Q: The target is the universal stress protein from an Anaerolineales bacterium.

Target sequence: MDKTITLYHHILVPLDGSDLAETALATAFQLAEGTGSQVTLLRVVEPLPVTIQPASYHKLTEMAEREAVEYVEALREKLPETAVTTEVKLLRGDAAETILYYADLNDVDLIVMTSHGRSGISRWYHGSVTESVLRGATCATLVLRQQPVTVPEPVLAA

Starting minibinder: QNFLIILIQRFKLKTPSGKEVDLVFEMDISGKETTKREELPDGSYVEFVWKNGMITATVYPPQ

A model of the two together, with the target as the first chain:
Amino acid sequence: MDKTITLYHHILVPLDGSDLAETALATAFQLAEGTGSQVTLLRVVEPLPVTIQPASYHKLTEMAEREAVEYVEALREKLPETAVTTEVKLLRGDAAETILYYADLNDVDLIVMTSHGRSGISRWYHGSVTESVLRGATCATLVLRQQPVTVPEPVLAA
Amino acid sequence: QNFLIILIQRFKLKTPSGKEVDLVFEMDISGKETTKREELPDGSYVEFVWKNGMITATVYPPQ
């Protein structure tokens, strides 16, 4: 009867500088190699909370932006040498809004990102950024969801 | 680490009766090749197949 086939041509991988967000890279590149897709790595720097004192706000904002530039430059140097067309971008703004805006403007047809249910240090992994992207995306989204670790025996690995 | 790999995608499909249906579909693709079926309101169903980096949706008539 009716059959719909979807191929992905432009894959977006949002990054926040954490190792967990980078776990999506392997999956994104593996998909791109199999399909001839291009990949964009997007680092988003969010504004600091408004509760920060004004004088500290500017200094901390400059430090966060400098760290993000260094991160993107280091990322470009360590990208694997593959046939996959890859770009690394750095943008500023609310994470979910920036991701969705970029995806719309650049004809992204798949967003690949990692999420876990653990509260903690990274705001990207409280579920709010991932939930907002999933809620707002018109393209497909592929979510790597970290499962609780059931590994008591790294010491016993033969 | 172990990850569930979940595809979330919107499909606009036509049932065999010609009715348009909008689906927001979730599929666990951790297993490399995955098939899932979803029943539509008119008794028809959709078979989703993930294979080789692409997803295929096929609409079948009721029973």

A: All structures and binding outcomes here are computed predictions, and none has been measured.

Q: The binder's loop residue Asn2 forms a backbone hydrogen bond with target Gln147. What does Asn2His do?

A: Computed binding goes up, and this variant becomes the incumbent. His2 keeps the bond and also rests against Gln147, although binder Phe3 loses contact with target Leu20. The ring probably offers the glutamine a broader surface.

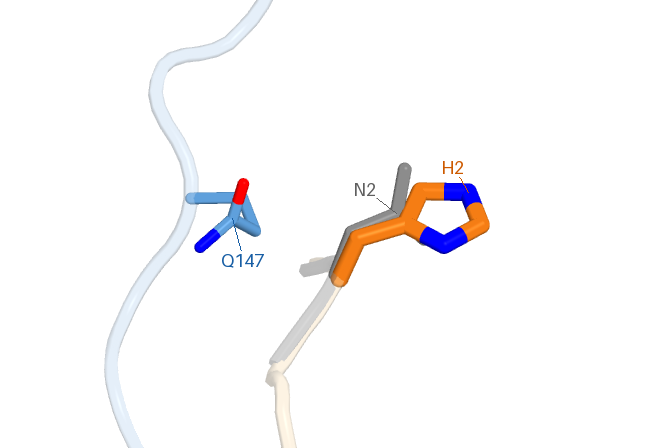
Asn2His beside target Gln147, with the old side chain gray, the new one orange and the target blue. These views use one predicted model apiece and draw its polar contacts as dashes; some don't hold up in repeat predictions, and the text doesn't count them.

Q: What about Leu4Glu/Ile55Thr? Leu4, in the binder's first strand, pairs with the backbone of target Arg145 and touches Gln147. Ile55, in its fifth strand, pairs with and lies against target Thr6.

A: The modelled interface deteriorates, so neither mutation is kept. Glu4 and Thr55 add hydrogen bonds to target Gln147 and Tyr8, respectively, but binder Ile6 loses target Arg145 and binder Gln9 loses target Thr6. Those losses may outweigh the new bonds.

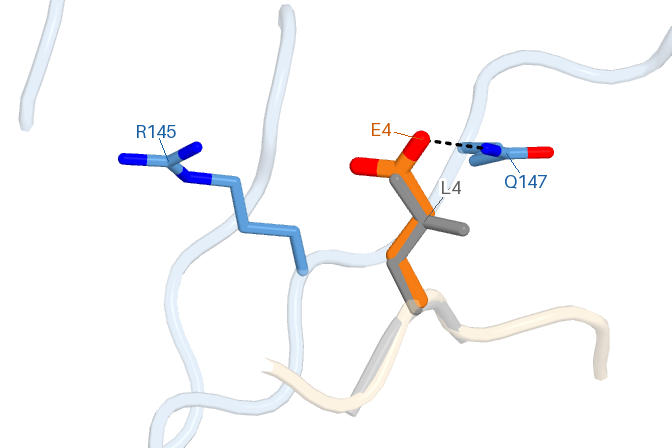
Leu4Glu with target Arg145 and Gln147.

Q: Met54, in the binder's fifth strand, leans on target Leu7. How does Met54Lys fare?

A: Computed binding goes down, and methionine stays. Lys54 still reaches that leucine, but binder Ile6 and Phe11 lose their packing against target Arg145 and Thr4. A charged tip may suit this nonpolar neighbour less well.

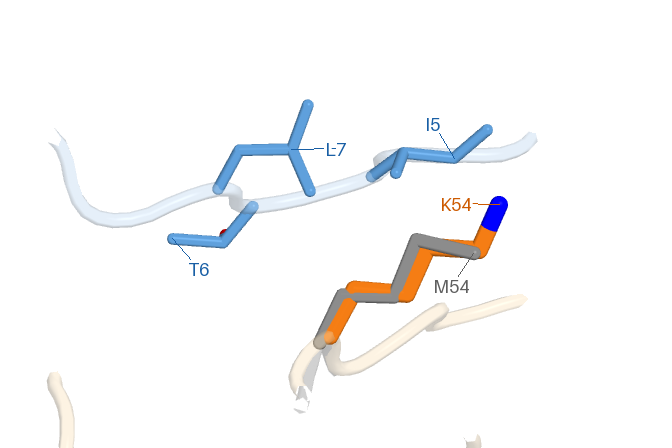
Met54Lys with target Ile5, Thr6 and Leu7.

Q: And Ile55Thr alone, replacing the side chain that lies against target Thr6?

A: The incumbent stands, because the modelled interface deteriorates. Thr55 keeps the backbone pairing and bonds to target Tyr8, but stops packing against Thr6. Binder Gln9 also loses target Thr6 and Ala140. The new hydrogen bond seems to come at the expense of nearby contacts.

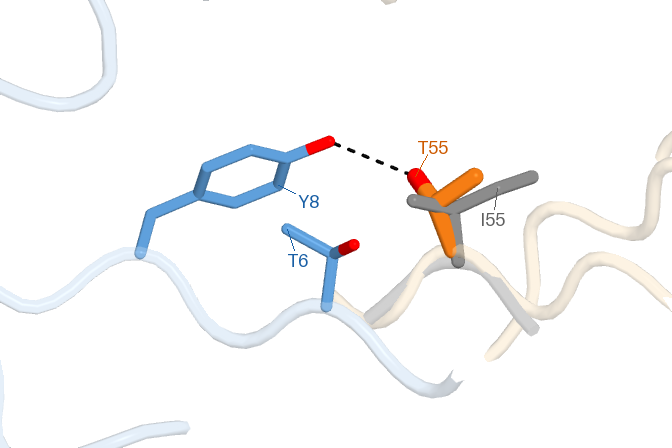
Ile55Thr with target Thr6 and Tyr8.

Q: In the binder's first strand, Leu7 grazes target Tyr8, Leu110, Ala140 and Thr141, while Phe11 rests on target Thr4. What happens with Leu7Ile/Phe11Ser?

A: Computed binding goes down sharply, and both mutations are dropped. No reliable bound arrangement is predicted, so new contacts cannot be assigned. Altered branching at position 7, loss of the ring at 11, or both could be responsible.

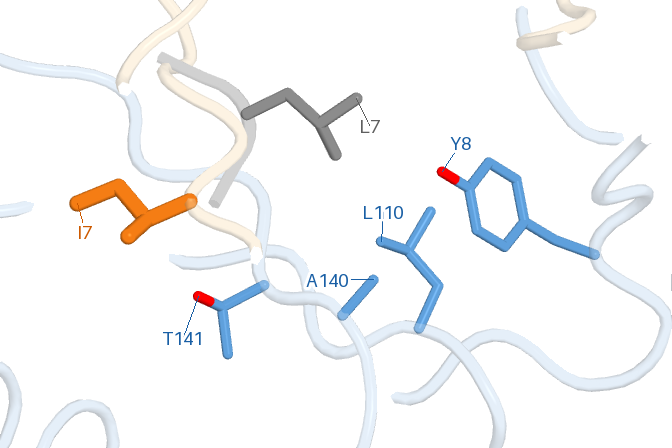
Leu7Ile overlaid on the earlier design's pose, with target Tyr8, Leu110, Ala140 and Thr141.

Q: What of Ile5Leu/Gly53Lys? The binder's first-strand Ile5 contacts target Leu142, and its loop residue Gly53 only brushes target Tyr8, Leu31 and Thr35.

A: The modelled interface improves, and both join His2 in the incumbent. Leu5 lies against target Thr27 and Leu144, while Lys53 touches target Leu31 and hydrogen-bonds to the backbone of Gln30 and Glu33. Lysine plausibly suits this helix end, offering carbons to the leucine and an amino group to carbonyls, but either mutation could supply the gain.

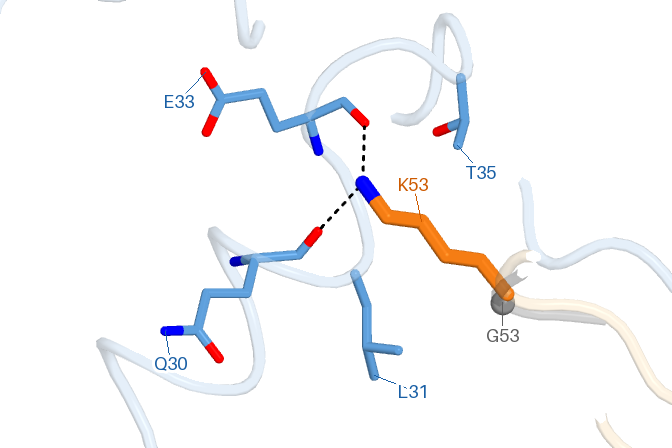
Gly53Lys with target Gln30, Leu31, Glu33 and Thr35.

Q: Binder Ile55 still pairs with and touches target Thr6. What does Ile55Thr do in this incumbent?

A: Computed binding is about level, and isoleucine is retained. Threonine again trades packing against Thr6 for a bond to target Tyr8, and binder Gln9 again loses its bond to Thr6. The contacts do not explain why the trade costs less here.

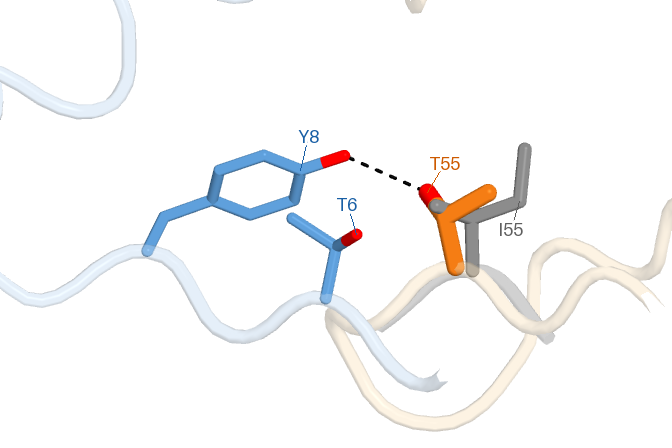
Ile55Thr with target Thr6 and Tyr8.

Q: Binder Leu4 pairs with target Arg145 and touches Gln147, and binder Leu5 meets target Thr27 and Leu144. How about Leu4Arg/Leu5Ala?

A: This pair makes the modelled interface deteriorate and is set aside. Arg4 preserves the old contacts, but Ala5 only skims target Leu142, Val143 and Leu144. Alanine may be too short for this nonpolar patch, though its effect is not isolated.

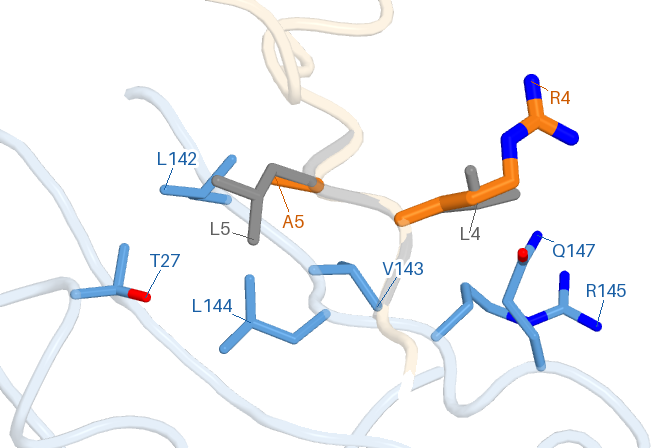
Leu4Arg/Leu5Ala with target Thr27, Leu142, Val143, Leu144, Arg145 and Gln147.

Q: Leu4Phe/Met54Leu changes that same leucine beside target Arg145 and Gln147, plus the methionine lying on target Ile5 and Leu7. What is predicted?

A: Computed binding goes down, leaving the incumbent in place. Both new residues keep the old partners, while packing disappears between binder Gln9 and target Thr6, and between binder Trp50 and target Tyr8. The new shapes may disturb the fit indirectly.

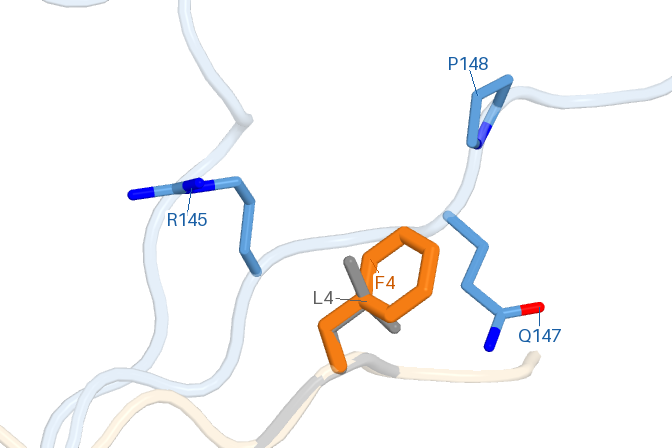
Leu4Phe with target Arg145, Gln147 and Pro148.

Q: Binder Phe11 now has just a glancing contact with target Thr6. Does Phe11Lys change anything?

A: The modelled interface holds about steady, and the mutation is not adopted. Lys11 bonds to the backbone of Thr6, and binder Arg10 gains target Thr138 and Cys139. However, binder Gln9 loses Thr6 and binder Leu5 loses target Thr27, so gains and losses may cancel.

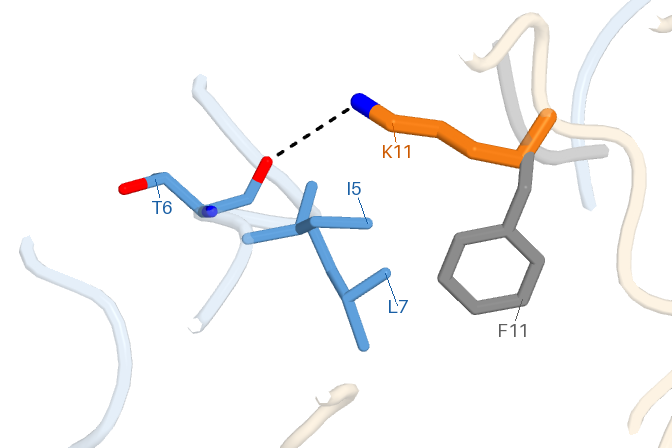
Phe11Lys with target Ile5, Thr6 and Leu7, the old binder overlaid on the new pose.

Q: What follows from Leu4Gly/Leu7Phe? Binder Leu4 meets target Arg145 and Gln147, and binder Leu7 lightly touches target Tyr8, Leu110 and Ala140 through Leu142.

A: The modelled interface deteriorates severely, and neither is kept. The variant has no dependable placement on the target. Glycine could loosen the pairing strand and phenylalanine could crowd its neighbours, but the two effects cannot be separated.

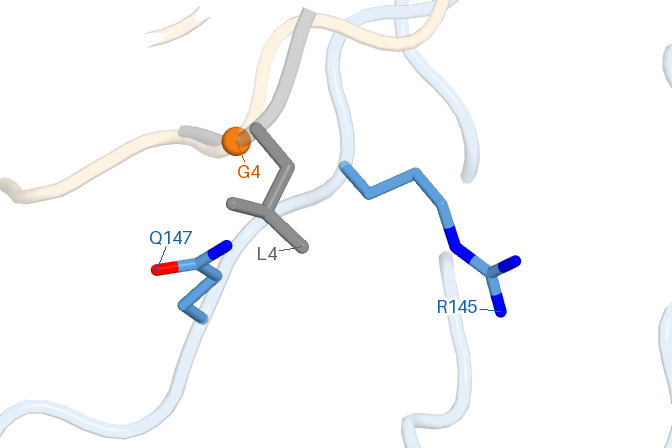
Leu4Gly with target Arg145 and Gln147.

Q: Thr58, in the binder's fifth strand, sits against target Met1. What about Thr58Val?

A: Computed binding hardly moves, so threonine remains. Val58 touches target Met1 and Lys3, while binder Gln9 loses its packing against target Thr6. The two side chains are similarly shaped, which suggests the hydroxyl matters little here.

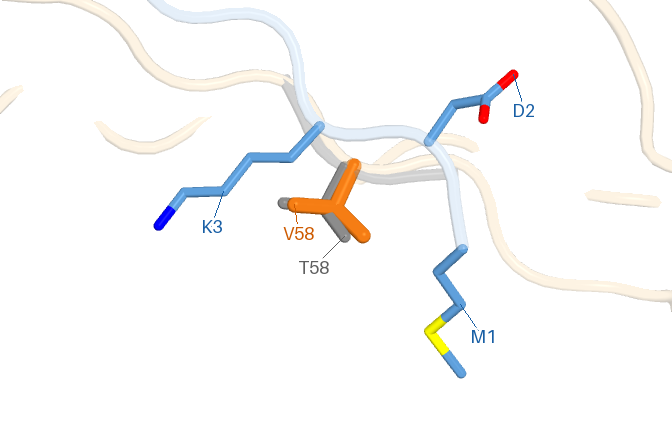
Thr58Val with target Met1, Asp2 and Lys3.

Q: And Leu4Arg/Phe25His? Binder Leu4 still meets target Arg145 and Gln147, while Phe25, in the binder's second strand, has no consistent target contact.

A: Computed binding goes up, and the incumbent takes both mutations. Arg4 keeps leucine's contacts, though it brings a positive charge close to target Arg145, and His25 makes no lasting contact. The contacts do not explain the gain, and neither mutation can be credited alone.

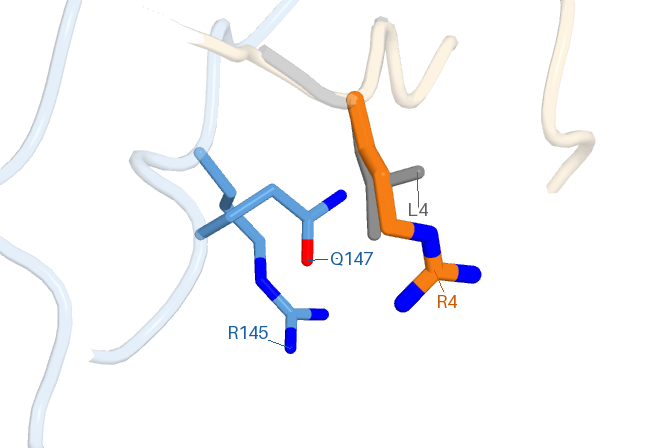
Leu4Arg with target Arg145 and Gln147.

Q: The binder's first-strand Leu13 grazes target Thr4, and its loop residue Ile29 rests on target Leu142. How does Leu13Ile/Ile29Lys turn out?

A: Computed binding goes down steeply, and the pair is discarded. Neither new residue holds a target contact, and binder Phe3 and Leu5 lose target Arg145 and Thr27, respectively. Putting a charge where a nonpolar residue covered Leu142 is a plausible cause, though position 13 may contribute.

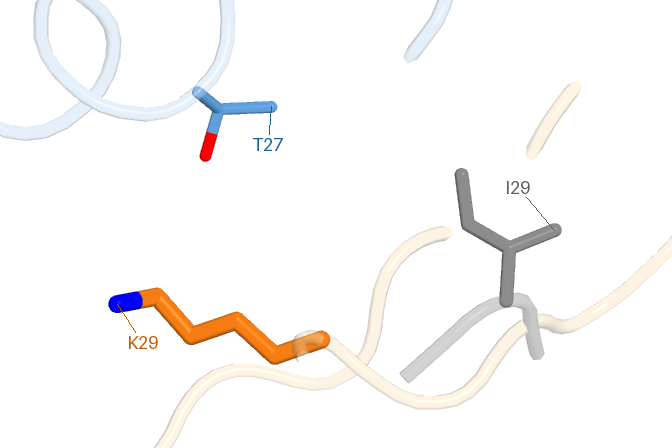
Ile29Lys with target Thr27, the old binder overlaid on the new pose.

Q: In this incumbent, binder Leu7 lies against target Leu142. What does Leu7Trp bring?

A: The modelled interface deteriorates greatly, so leucine stays. Trp7 reaches target Tyr8, Leu110, Ala140 and Leu142, but binder Gln9 and Trp50 lose their contacts with Tyr8, and binder Met54 loses the target's Leu7. The bulky ring appears to gain its contacts by displacing others.

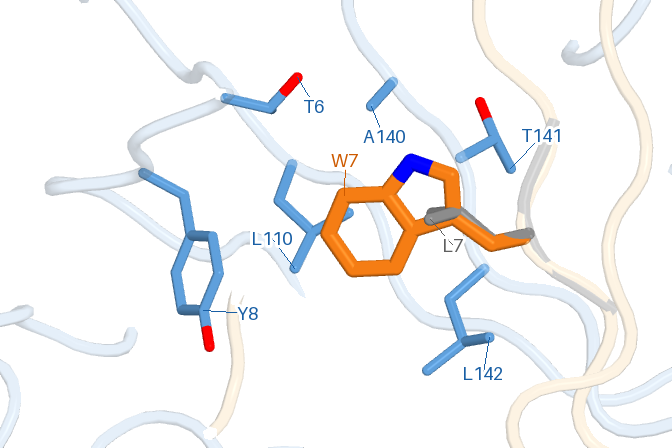
Leu7Trp with target Thr6, Tyr8, Leu110, Ala140, Thr141 and Leu142.

Q: Binder His2 has a backbone bond to target Gln147. What happens with His2Arg?

A: Computed binding is essentially unchanged, and histidine is retained. Arg2 makes the same bond, which probably tolerates the swap because it uses only main-chain atoms.

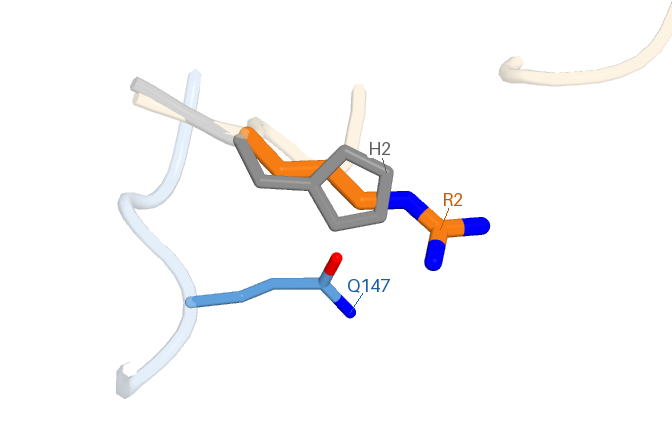
His2Arg with target Gln147.

Q: How about Leu13Gln, at the binder leucine that brushes target Thr4?

A: The modelled interface deteriorates, and Leu13 stays. Gln13 finds no stable partner on the target, binder Gln9 loses target Thr6, and binder Trp50 loses target Tyr8. Leucine's particular shape may support the binder's own fold.

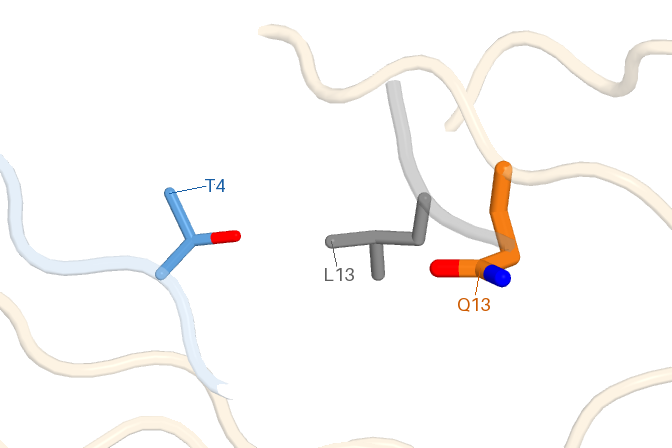
Leu13Gln with target Thr4.

Q: Ile8, in the binder's first strand, pairs with the backbone of target Thr141. What does Ile8Ser do?

A: Computed binding goes down by a wide margin, and the incumbent is kept. No trustworthy bound structure emerges. Isoleucine favors strands, and in the starting design it also touches target Leu134 and Val143, so a small polar serine may weaken both the strand and its nonpolar cover.

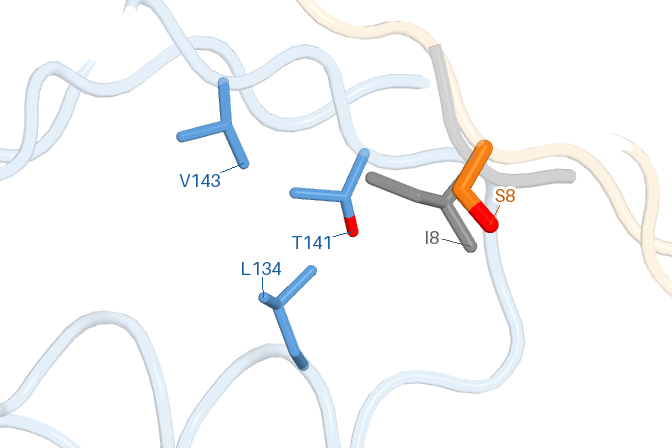
Ile8Ser overlaid on the earlier design's pose, with target Leu134, Thr141 and Val143.

Q: Which design is best overall?

A: The incumbent carrying Asn2His/Leu4Arg/Ile5Leu/Phe25His/Gly53Lys. Its computed binding is far above that of the start, and its interface is predicted with confidence.

Final sequence: QHFRLILIQRFKLKTPSGKEVDLVHEMDISGKETTKREELPDGSYVEFVWKNKMITATVYPPQ

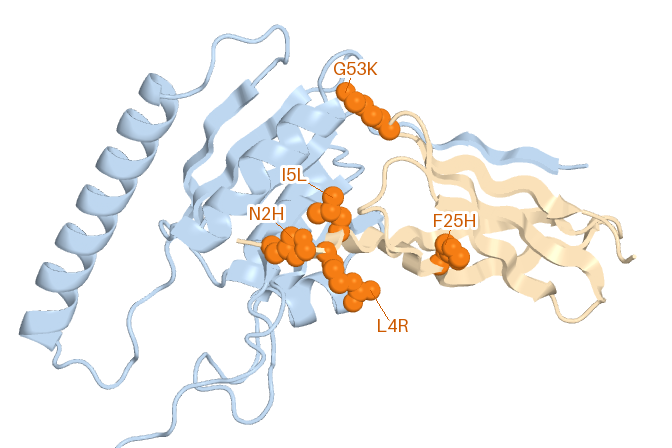
The final complex, with the target pale blue, the binder pale orange and side chains that differ from the start as orange spheres.

Q: What does this target want from a binder?

A: The predictions favor backbone pairing along two target strands. Binder residues 2, 4, 6 and 8 bond to target Gln147, Arg145, Val143 and Thr141, while binder residues 55, 57 and 59 bond to target Thr6, Thr4 and Asp2.

Around that framework, they favor well-fitting nonpolar side chains on the binder: Phe3 and Leu5 by target Leu144, Leu7 and Ile29 on target Leu142, Trp50 by target Tyr8 and Leu31, Met54 on target Leu7, and isoleucine at 8 and 55. Among the binder's polar residues, histidine is preferred to asparagine at 2, and Gln9 bonds to target Thr6 and Tyr8. Binder Lys53 reaches the backbone at a target helix end, though its benefit is seen only together with Leu5, as Arg4's is only with His25. Arginine at 2, lysine at 11 and valine at 58 are tolerated.

The predictions disfavor tryptophan at binder position 7, serine at 8, glutamine at 13 and lysine at 54, and threonine at 55 is neutral at best. Paired mutations also cast doubt on glycine at 4, alanine at 5 and lysine at 29. Above all, they argue against adding a contact at the cost of the packing already around it.